# Editing a minibinder against a DinB-like protein

The target is a DinB-like domain-containing protein, or possibly one domain of it, from an unclassified member of the candidate division Zixibacteria. Its largely helical binding site mixes aromatic and aliphatic side chains with charged ones. All structures and outcomes here are computed predictions, unverified by measurement.

Target sequence: MFFSMLFTELIEKANKIVDDLMAVIEEMDNKEITASKTIGEWSVKDTLAHITIWEEEAAKAFEIWKLGIEPDWLHIKDLDEFNNTTVKERRRLSLSKIKEQLRMVHNGVIENIKSVSEDEYLNRGGIPKWLIILITSHIDEHTAKIKAYKNSLKGRT

Starting 71-residue minibinder: MTEEEIDEIVAAFREYLEKRGAPDRAEKYAELFRDFLRDLSRSPAGRDFDFKDPEDHIKFFLKFVGLDFDN

A model of the two together, with the target as the first chain:
């Protein structure tokens, strides 16, 4: 009972977080989304690509985890270099394509998470913490940055 | 890693964020970080991992969450 409630709440939270992110983007115009260096060194579009990339990493890691293997996050020796390189590789994609990729990978991760039984999770010490982070907190923290930028555009007298 | 060592690292995590103006983030993430450290201390791979400096683990976790404090 307690695990099934937490699991359901996790899924609902992850989907709501992605829905909130998409809603924020829909309120912004293309110039605002593509303006460079508005979120640190990135645009809003770059930030969306970054979120998408880490959902893809979560998807890959979950496949490894299902095999009984602990994903080796520490093999990424320089997170800043990894993040900037992977974002740069996606800059040619349209906003529409980035949003499509995000929706596809997020839905795929959610389906994979649901396909694993409660007993398997409990036998493995619960839902992996890196998974919870990447499908909720990571997205939520970047959405907060986008909201802050969006609010700064309201201009203030 | 003992529970006492984890408690000390989590206390360092709170102080790290408080010094950087983010006590709300410290409150929000401290227990998730504690669980992350417990996982490391129980796994065979984590037993081989060198915990030389608590701050290195704090920084890795924060970047993983999507937070980055450049001091």
């Amino acid at each position: 009972m307690f695990f099934s409630m937490l699991f359901t709440e996790l899924i609902e939270k992850a989907n709501k977080i992605v829905d909130d992110l998409m809603a924020v983007i829909e309120e912004m115009d293309n110039k605002e989304i593509t303006a460079s260096k508005t979120i640190g060194e990135w645009s809003v579009k770059d930030t969306l690509a970054h979120i998408t990339i880490w959902e893809e990493e979560a998807a890959k890691a979950f496949e490894i985890w299902k095999l009984g293997i602990e994903p080796d996050w520490l093999h990424i020796k320089d997170l800043d270099e990894f993040n900037n390189t992977t974002v740069k590789e996606r800059r040619r994609l349209s906003l529409s394509k980035i949003k499509e990729q995000l929706r596809m990978v997020h839905n795929g991760v959610i389906e994979n998470i649901k396909s694993v039984s409660e007993d398997e999770y409990l036998n493995r010490g619960g839902i992996p913490k890196w998974l919870i982070i990447l499908i909720t907190s990571h997205i939520d923290e970047h959405t907060a940055k986008i909201k802050a930028y969006k609010n700064s555009l309201k201009g203030r007298t | 890693m003992t529970e006492e060592e984890i408690d000390e690292i989590v206390a360092a995590f709170r102080e790290y964020l408080e010094k950087r103006g983010a006590p709300d983030r410290a409150e929000k993430y401290a227990e998730l970080f504690r669980d992350f450290l417990r996982d490391l201390s129980r796994s065979p791979a984590g037993r081989d991992f060198d915990f030389k400096d608590p701050e290195d683990h704090i920084k890795f976790f924060l970047k993983f969450v999507g937070l980055d404090f450049d001091n």

At the start, binder helix 3 sets F60 and F64 against a hydrophobic patch that includes target W54, W73, L79 and W130. Helix 2 runs past target K129, S137 and E141.

## Round 1: L32→D, D39→E, F49→L

Predicted binding after these edits is greatly improved. In helix 2, binder L32 touched target K129 and I133; aspartate gives up I133 but forms a salt bridge with K129, as binder D35 now does too. Binder D39 only grazed K129, whereas the longer glutamate lies along target P128, K129 and W130 and hydrogen-bonds to the backbone of the latter two. Loop residue 49 loses target L74. Acids plausibly suit this lysine and its neighboring backbone, though no edit is isolated. All three enter the working design.

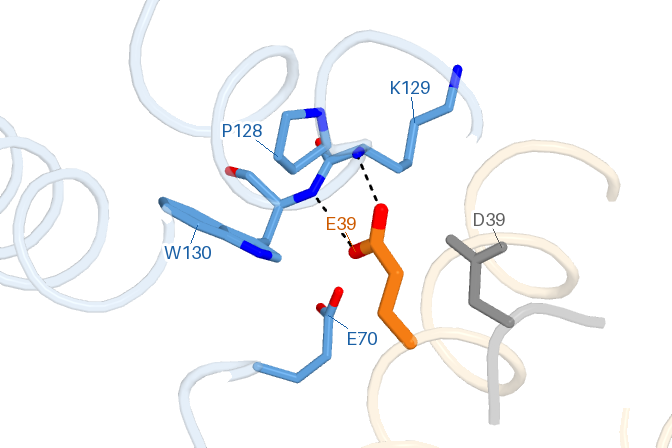
D39→E near target E70, P128, K129 and W130, with the old side chain gray, the new one orange and target residues blue. Dashes in these pictures mark polar contacts in a single prediction; some don't hold up in repeat predictions, and the text doesn't count them.

## Round 2: E39→F, A45→R, F51→L

This variant is likely to bind far less avidly than the working design. It finds no reliable placement, so its new contacts are unknown. Phenylalanine cannot accept binder E39's hydrogen bonds, a possible cause. In the binder loop, A45 had touched target D72, while F51 had no steady partner. The edits are dropped.

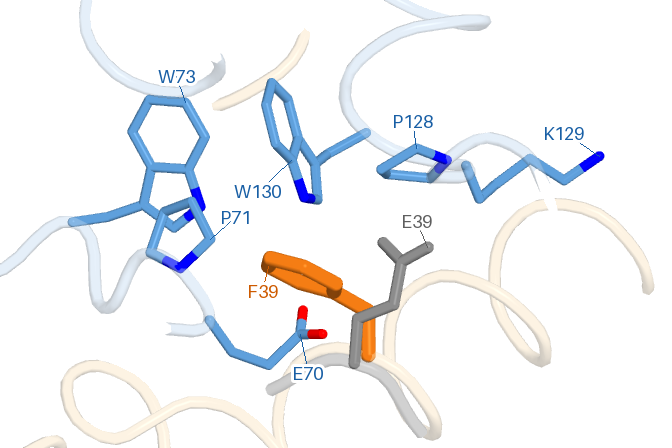
E39→F, overlaid on the earlier pose, near target P128, K129 and W130.

## Round 3: F36→R, F60→Y

Taken together, these edits appear to disfavor binding strongly in the model, leaving the pose uncertain. Binder F36 rested on target W130, and F60 on W73 and L79. Adding a charge and a hydroxyl to such nonpolar contacts may be costly. Neither is kept.

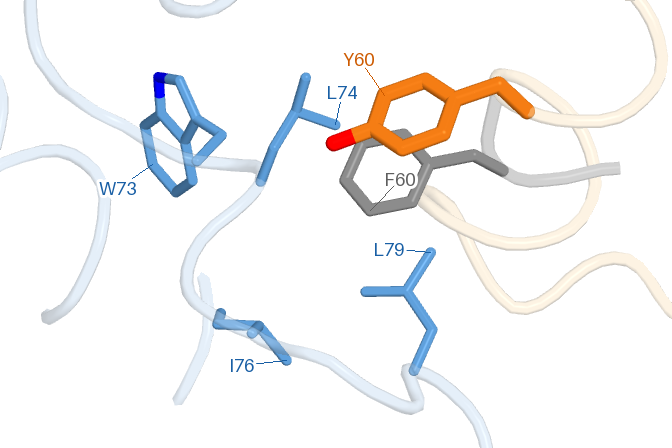
F60→Y beside target W73, L74, I76 and L79.

## Round 4: P44→N, K63→F, L67→N

The takeaway here is that predicted binding deteriorates sharply, with no dependable docking. Phenylalanine cannot replace binder K63's salt bridge to target D80, and asparagine puts a polar group where binder L67 leaned on target E141. Binder P44 had only brushed the target. The working design stands.

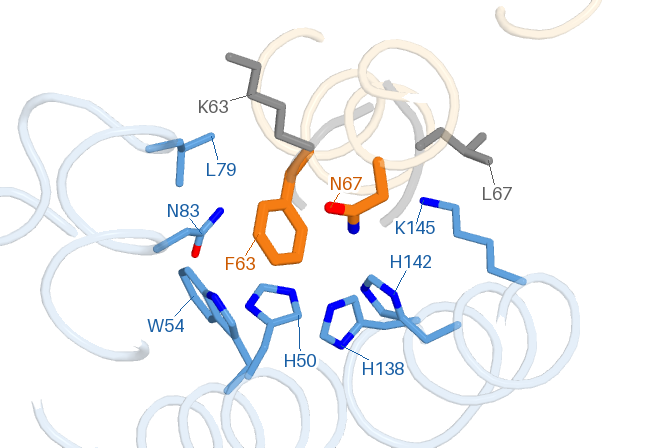
K63→F and L67→N near target W54, L79, H138 and K145.

## Round 5: R25→K, E39→L, S43→N

When these edits are applied, binding should weaken greatly. The complex is left unresolved. Lysine keeps the charge that binder R25 offered target E141, and asparagine stays polar where S43 met target E70 and D72. Leucine, however, cannot make E39's hydrogen bonds and is the likeliest culprit. The set is discarded.

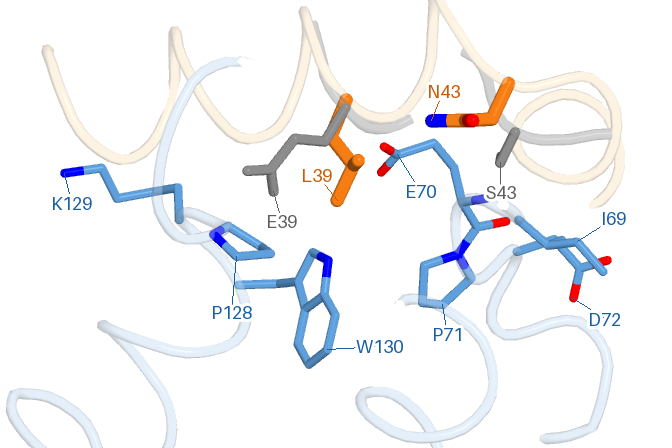
E39→L and S43→N, overlaid on the earlier pose, near target E70, D72, K129 and W130.

## Round 6: E39→T, S43→D, V65→P

Computed binding after these edits is greatly reduced, and no clear pose emerges. Threonine lacks binder E39's reach, aspartate brings like charge toward target E70 and D72, and proline may distort binder helix 3. Any of these could be responsible, and none is retained.

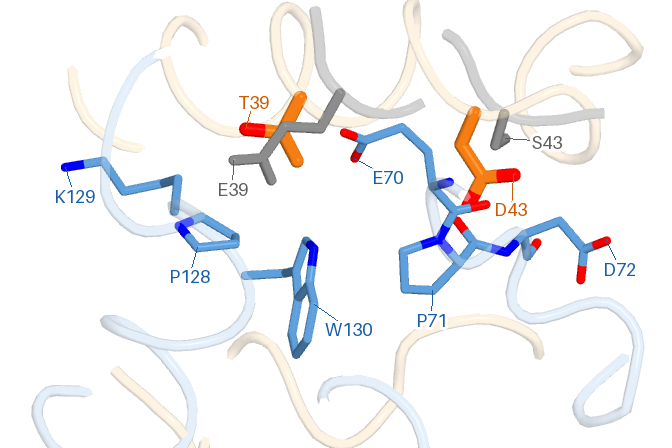
E39→T and S43→D, overlaid on the earlier pose, near target E70, D72, K129 and W130.

## Round 7: D32→E, F36→N, D70→E

This variant is expected to bind much less avidly, and its position is uncertain. Two edits preserve charge: binder D32 paired with target K129, and binder D70 lay near the like-charged target D80. Removing binder F36's ring from target W130 seems the larger disturbance. All are set aside.

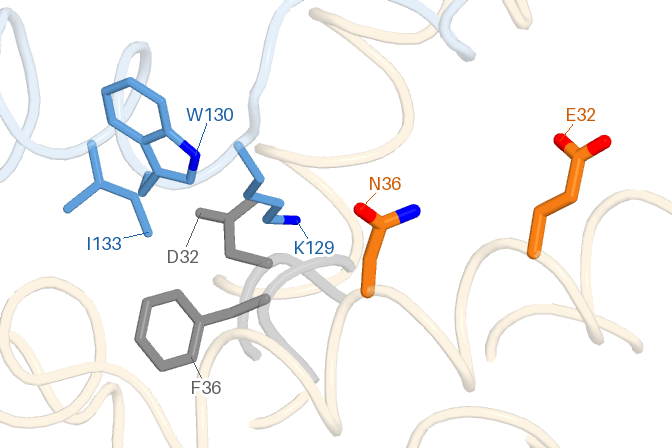
F36→N and D32→E beside target K129, W130 and I133.

## Round 8: P44→H, G66→N

As a pair, these edits appear strongly unfavorable to predicted binding, giving no trustworthy complex. Binder G66 hydrogen-bonded through its backbone to target K145, while P44 hardly met the target. Glycine and proline both shape loops, so altered backbone geometry may be the cause. The pair is rejected.

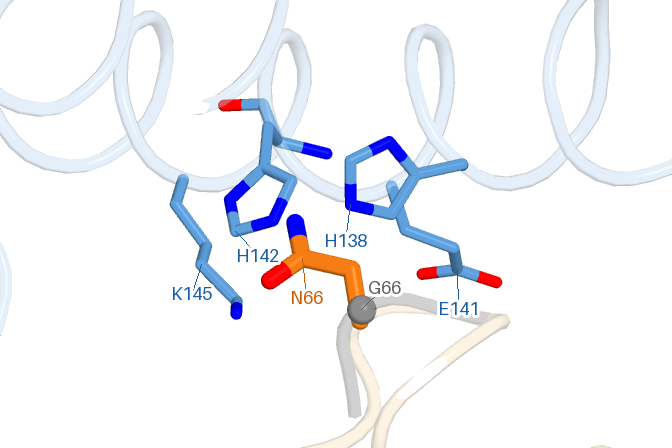
G66→N, overlaid on the earlier pose, near target H138, E141, H142 and K145.

## Round 9: L17→M, S43→N, V65→I

The upshot is that modelled binding deteriorates. Binder N43 adds a hydrogen bond to target D72 but loses serine's contact with E70. Binder I65 settles against target I133, which valine only skimmed, and residue 17 still has no steady partner. Binder K28 loses its salt bridge to target E141, perhaps outweighing the gains. Nothing carries forward.

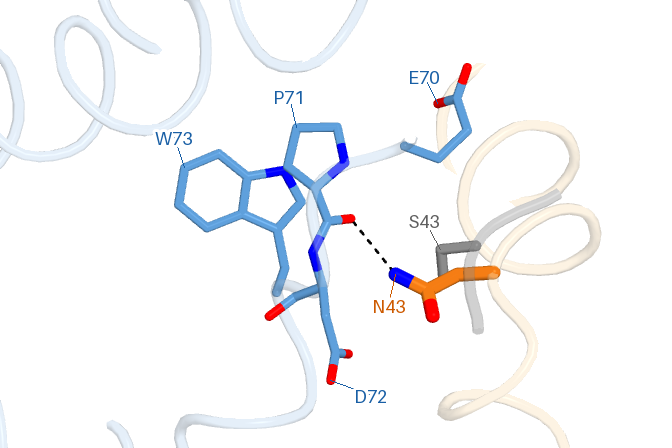
S43→N beside target E70, P71, D72 and W73.

## Round 10: D35→E, S43→N, A45→K

With these edits, binding should strengthen. Binder N43 now hydrogen-bonds to the backbone of target E70 and P71 while still touching D72. Binder E35 stays against target K129 without the salt bridge, and K45 loses alanine's contact with D72. The new hydrogen bonds may help, but S43→N also appeared in two poorer variants, so its value may depend on its companions. All three join the working design.

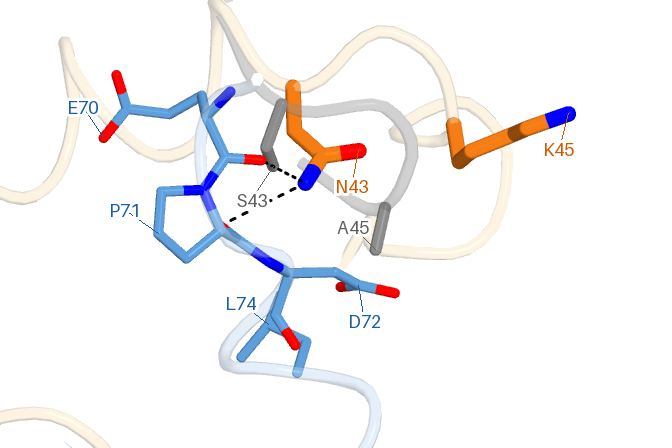
S43→N and A45→K near target E70, P71, D72 and L74.

## Round 11: R25→L, E39→S, F51→Y

Predicted binding after these edits is reduced. Binder L25 cannot form arginine's salt bridge and scarcely reaches target E141. Binder S39 hydrogen-bonds to target E70 instead of the K129 and W130 backbone, and Y51 loses the contact F51 had acquired with target L74. A new salt bridge from binder D68 to target K145 apparently does not compensate. The working design is unchanged.

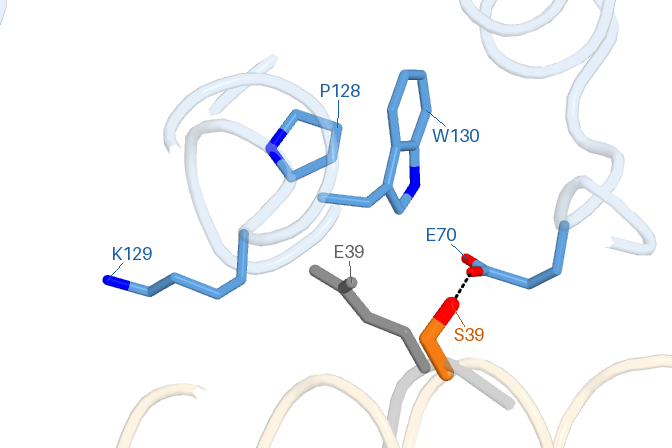
E39→S near target E70, P128, K129 and W130.

## Round 12: R25→Q, D32→G, L67→V

This variant is likely to bind far less avidly, and it docks ambiguously. It removes the binder charges paired with target E141 and K129 and shortens binder L67, another E141 contact. Glycine may also loosen helix 2. These edits are abandoned.

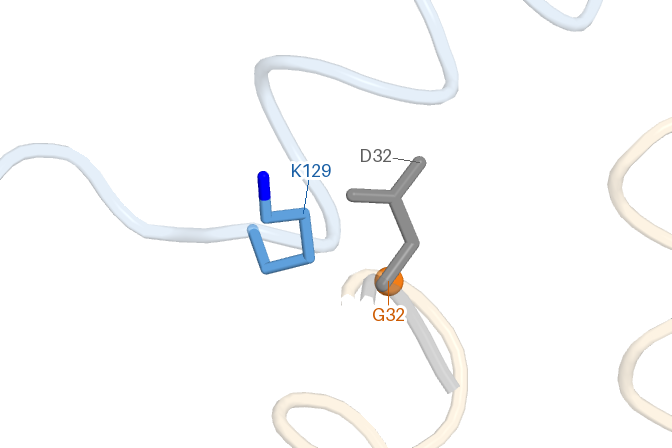
D32→G, overlaid on the earlier pose, beside target K129.

## Round 13: R25→K, L49→A

Taken together, these edits appear to favor binding in the model. Binder K25 preserves the salt bridge to target E141. Binder L49 had come to touch target L74; alanine does not, but nearby binder R47 now lies against target D72, L74 and H75. The smaller residue may let the loop resettle, although neither edit is tested alone. Both are kept.

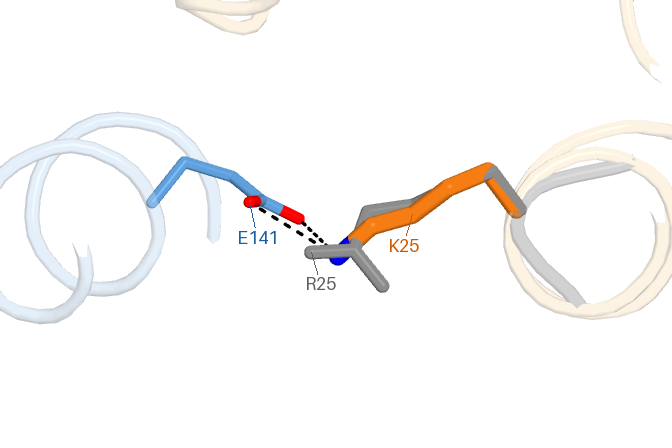
R25→K beside target E141.

## Round 14: L40→V, K45→D, F61→I

Here the takeaway is a steep decline in predicted binding, without a settled pose. Smaller side chains replace binder L40, against target W73 and L74, and F61, against I133, possibly leaving gaps. Binder K45, by now touching target D72, becomes a potentially repulsive acid. None is adopted.

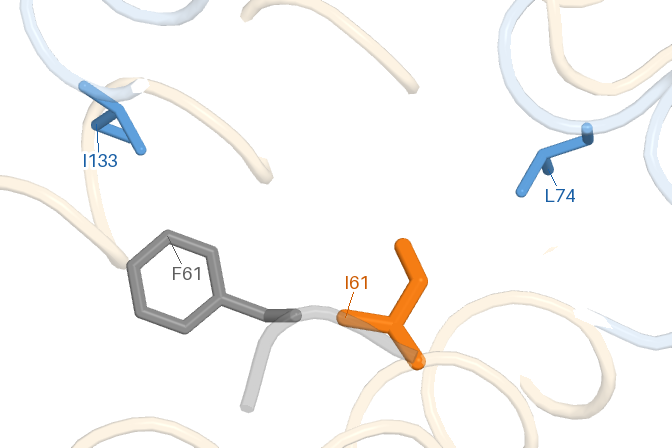
F61→I, overlaid on the earlier pose, near target L74 and I133.

## Round 15: Y29→T, P44→R, R47→N

Once these edits are made, binding should weaken markedly. No convincing arrangement remains. Threonine probably cannot span binder Y29's contact with target S137 and hydrogen bond to E141. Asparagine forfeits binder R47's salt bridge to target D72, and replacing P44 may relax the loop. The working design stays.

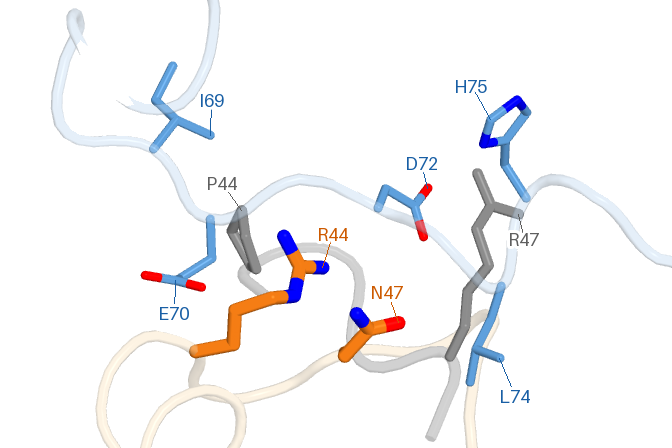
R47→N and P44→R, overlaid on the earlier pose, near target E70, D72, L74 and H75.

## Round 16: E35→P, F64→L, G66→N

Computed binding after these edits is greatly reduced, with the placement in doubt. Binder F64 nestled among target W54, W73, W130, I133 and L134, a hollow that leucine may underfill. Proline could disrupt helix 2 beside target K129, and asparagine could bend the binder loop away from K145. The edits are not kept.

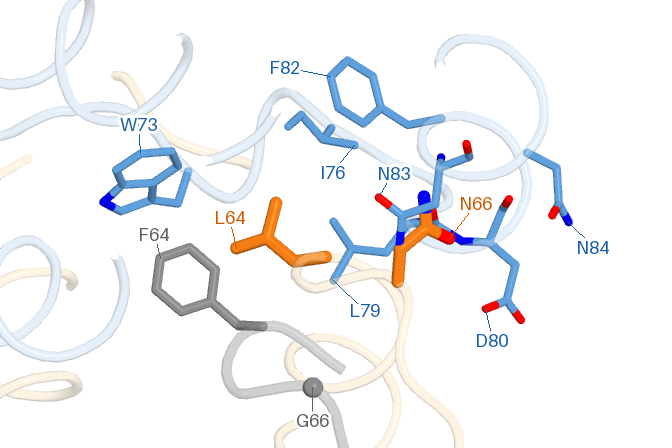
F64→L and G66→N, overlaid on the earlier pose, with target W73, I76, L79 and D80.

## What the target wants from a binder

The best design, predicted to bind far better than the start, combines rounds 1, 10 and 13: MTEEEIDEIVAAFREYLEKRGAPDKAEKYAEDFREFLRELSRNPKGRDADFKDPEDHIKFFLKFVGLDFDN

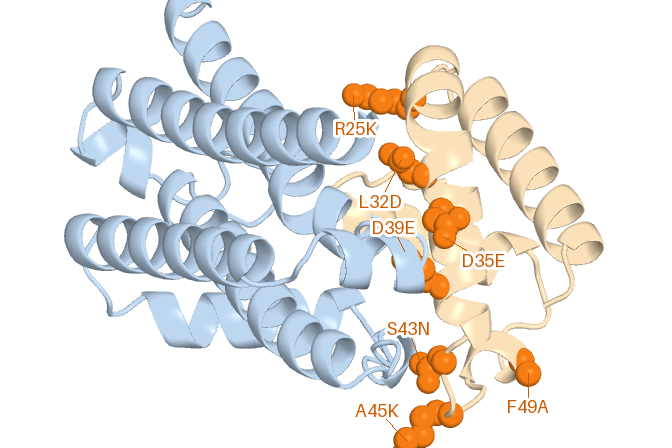
The final complex, with the target pale blue, the binder pale orange and side chains that differ from the start as orange spheres.

Because edits always came in groups, individual preferences are inferences. The predictions favor a hydrophobic center, with binder F36, L40, F60, F61 and F64 covering the surface around target W73, L74, W130 and I133.

Around it, they favor complementary charges: binder K25 and K28 toward target E141, D32 toward K129, R42 toward E70, R47 toward D72 and K63 toward D80. Hydrogen bonds complete the interface, from binder Y29 to target E141, E39 to the K129 and W130 backbone, N43 to P71 and D72, and the G66 backbone to K145.

The predictions argue against shrinking the central side chains or making them polar, replacing E39, placing acids beside target D72, putting proline in the helices, or disturbing binder P44 and G66.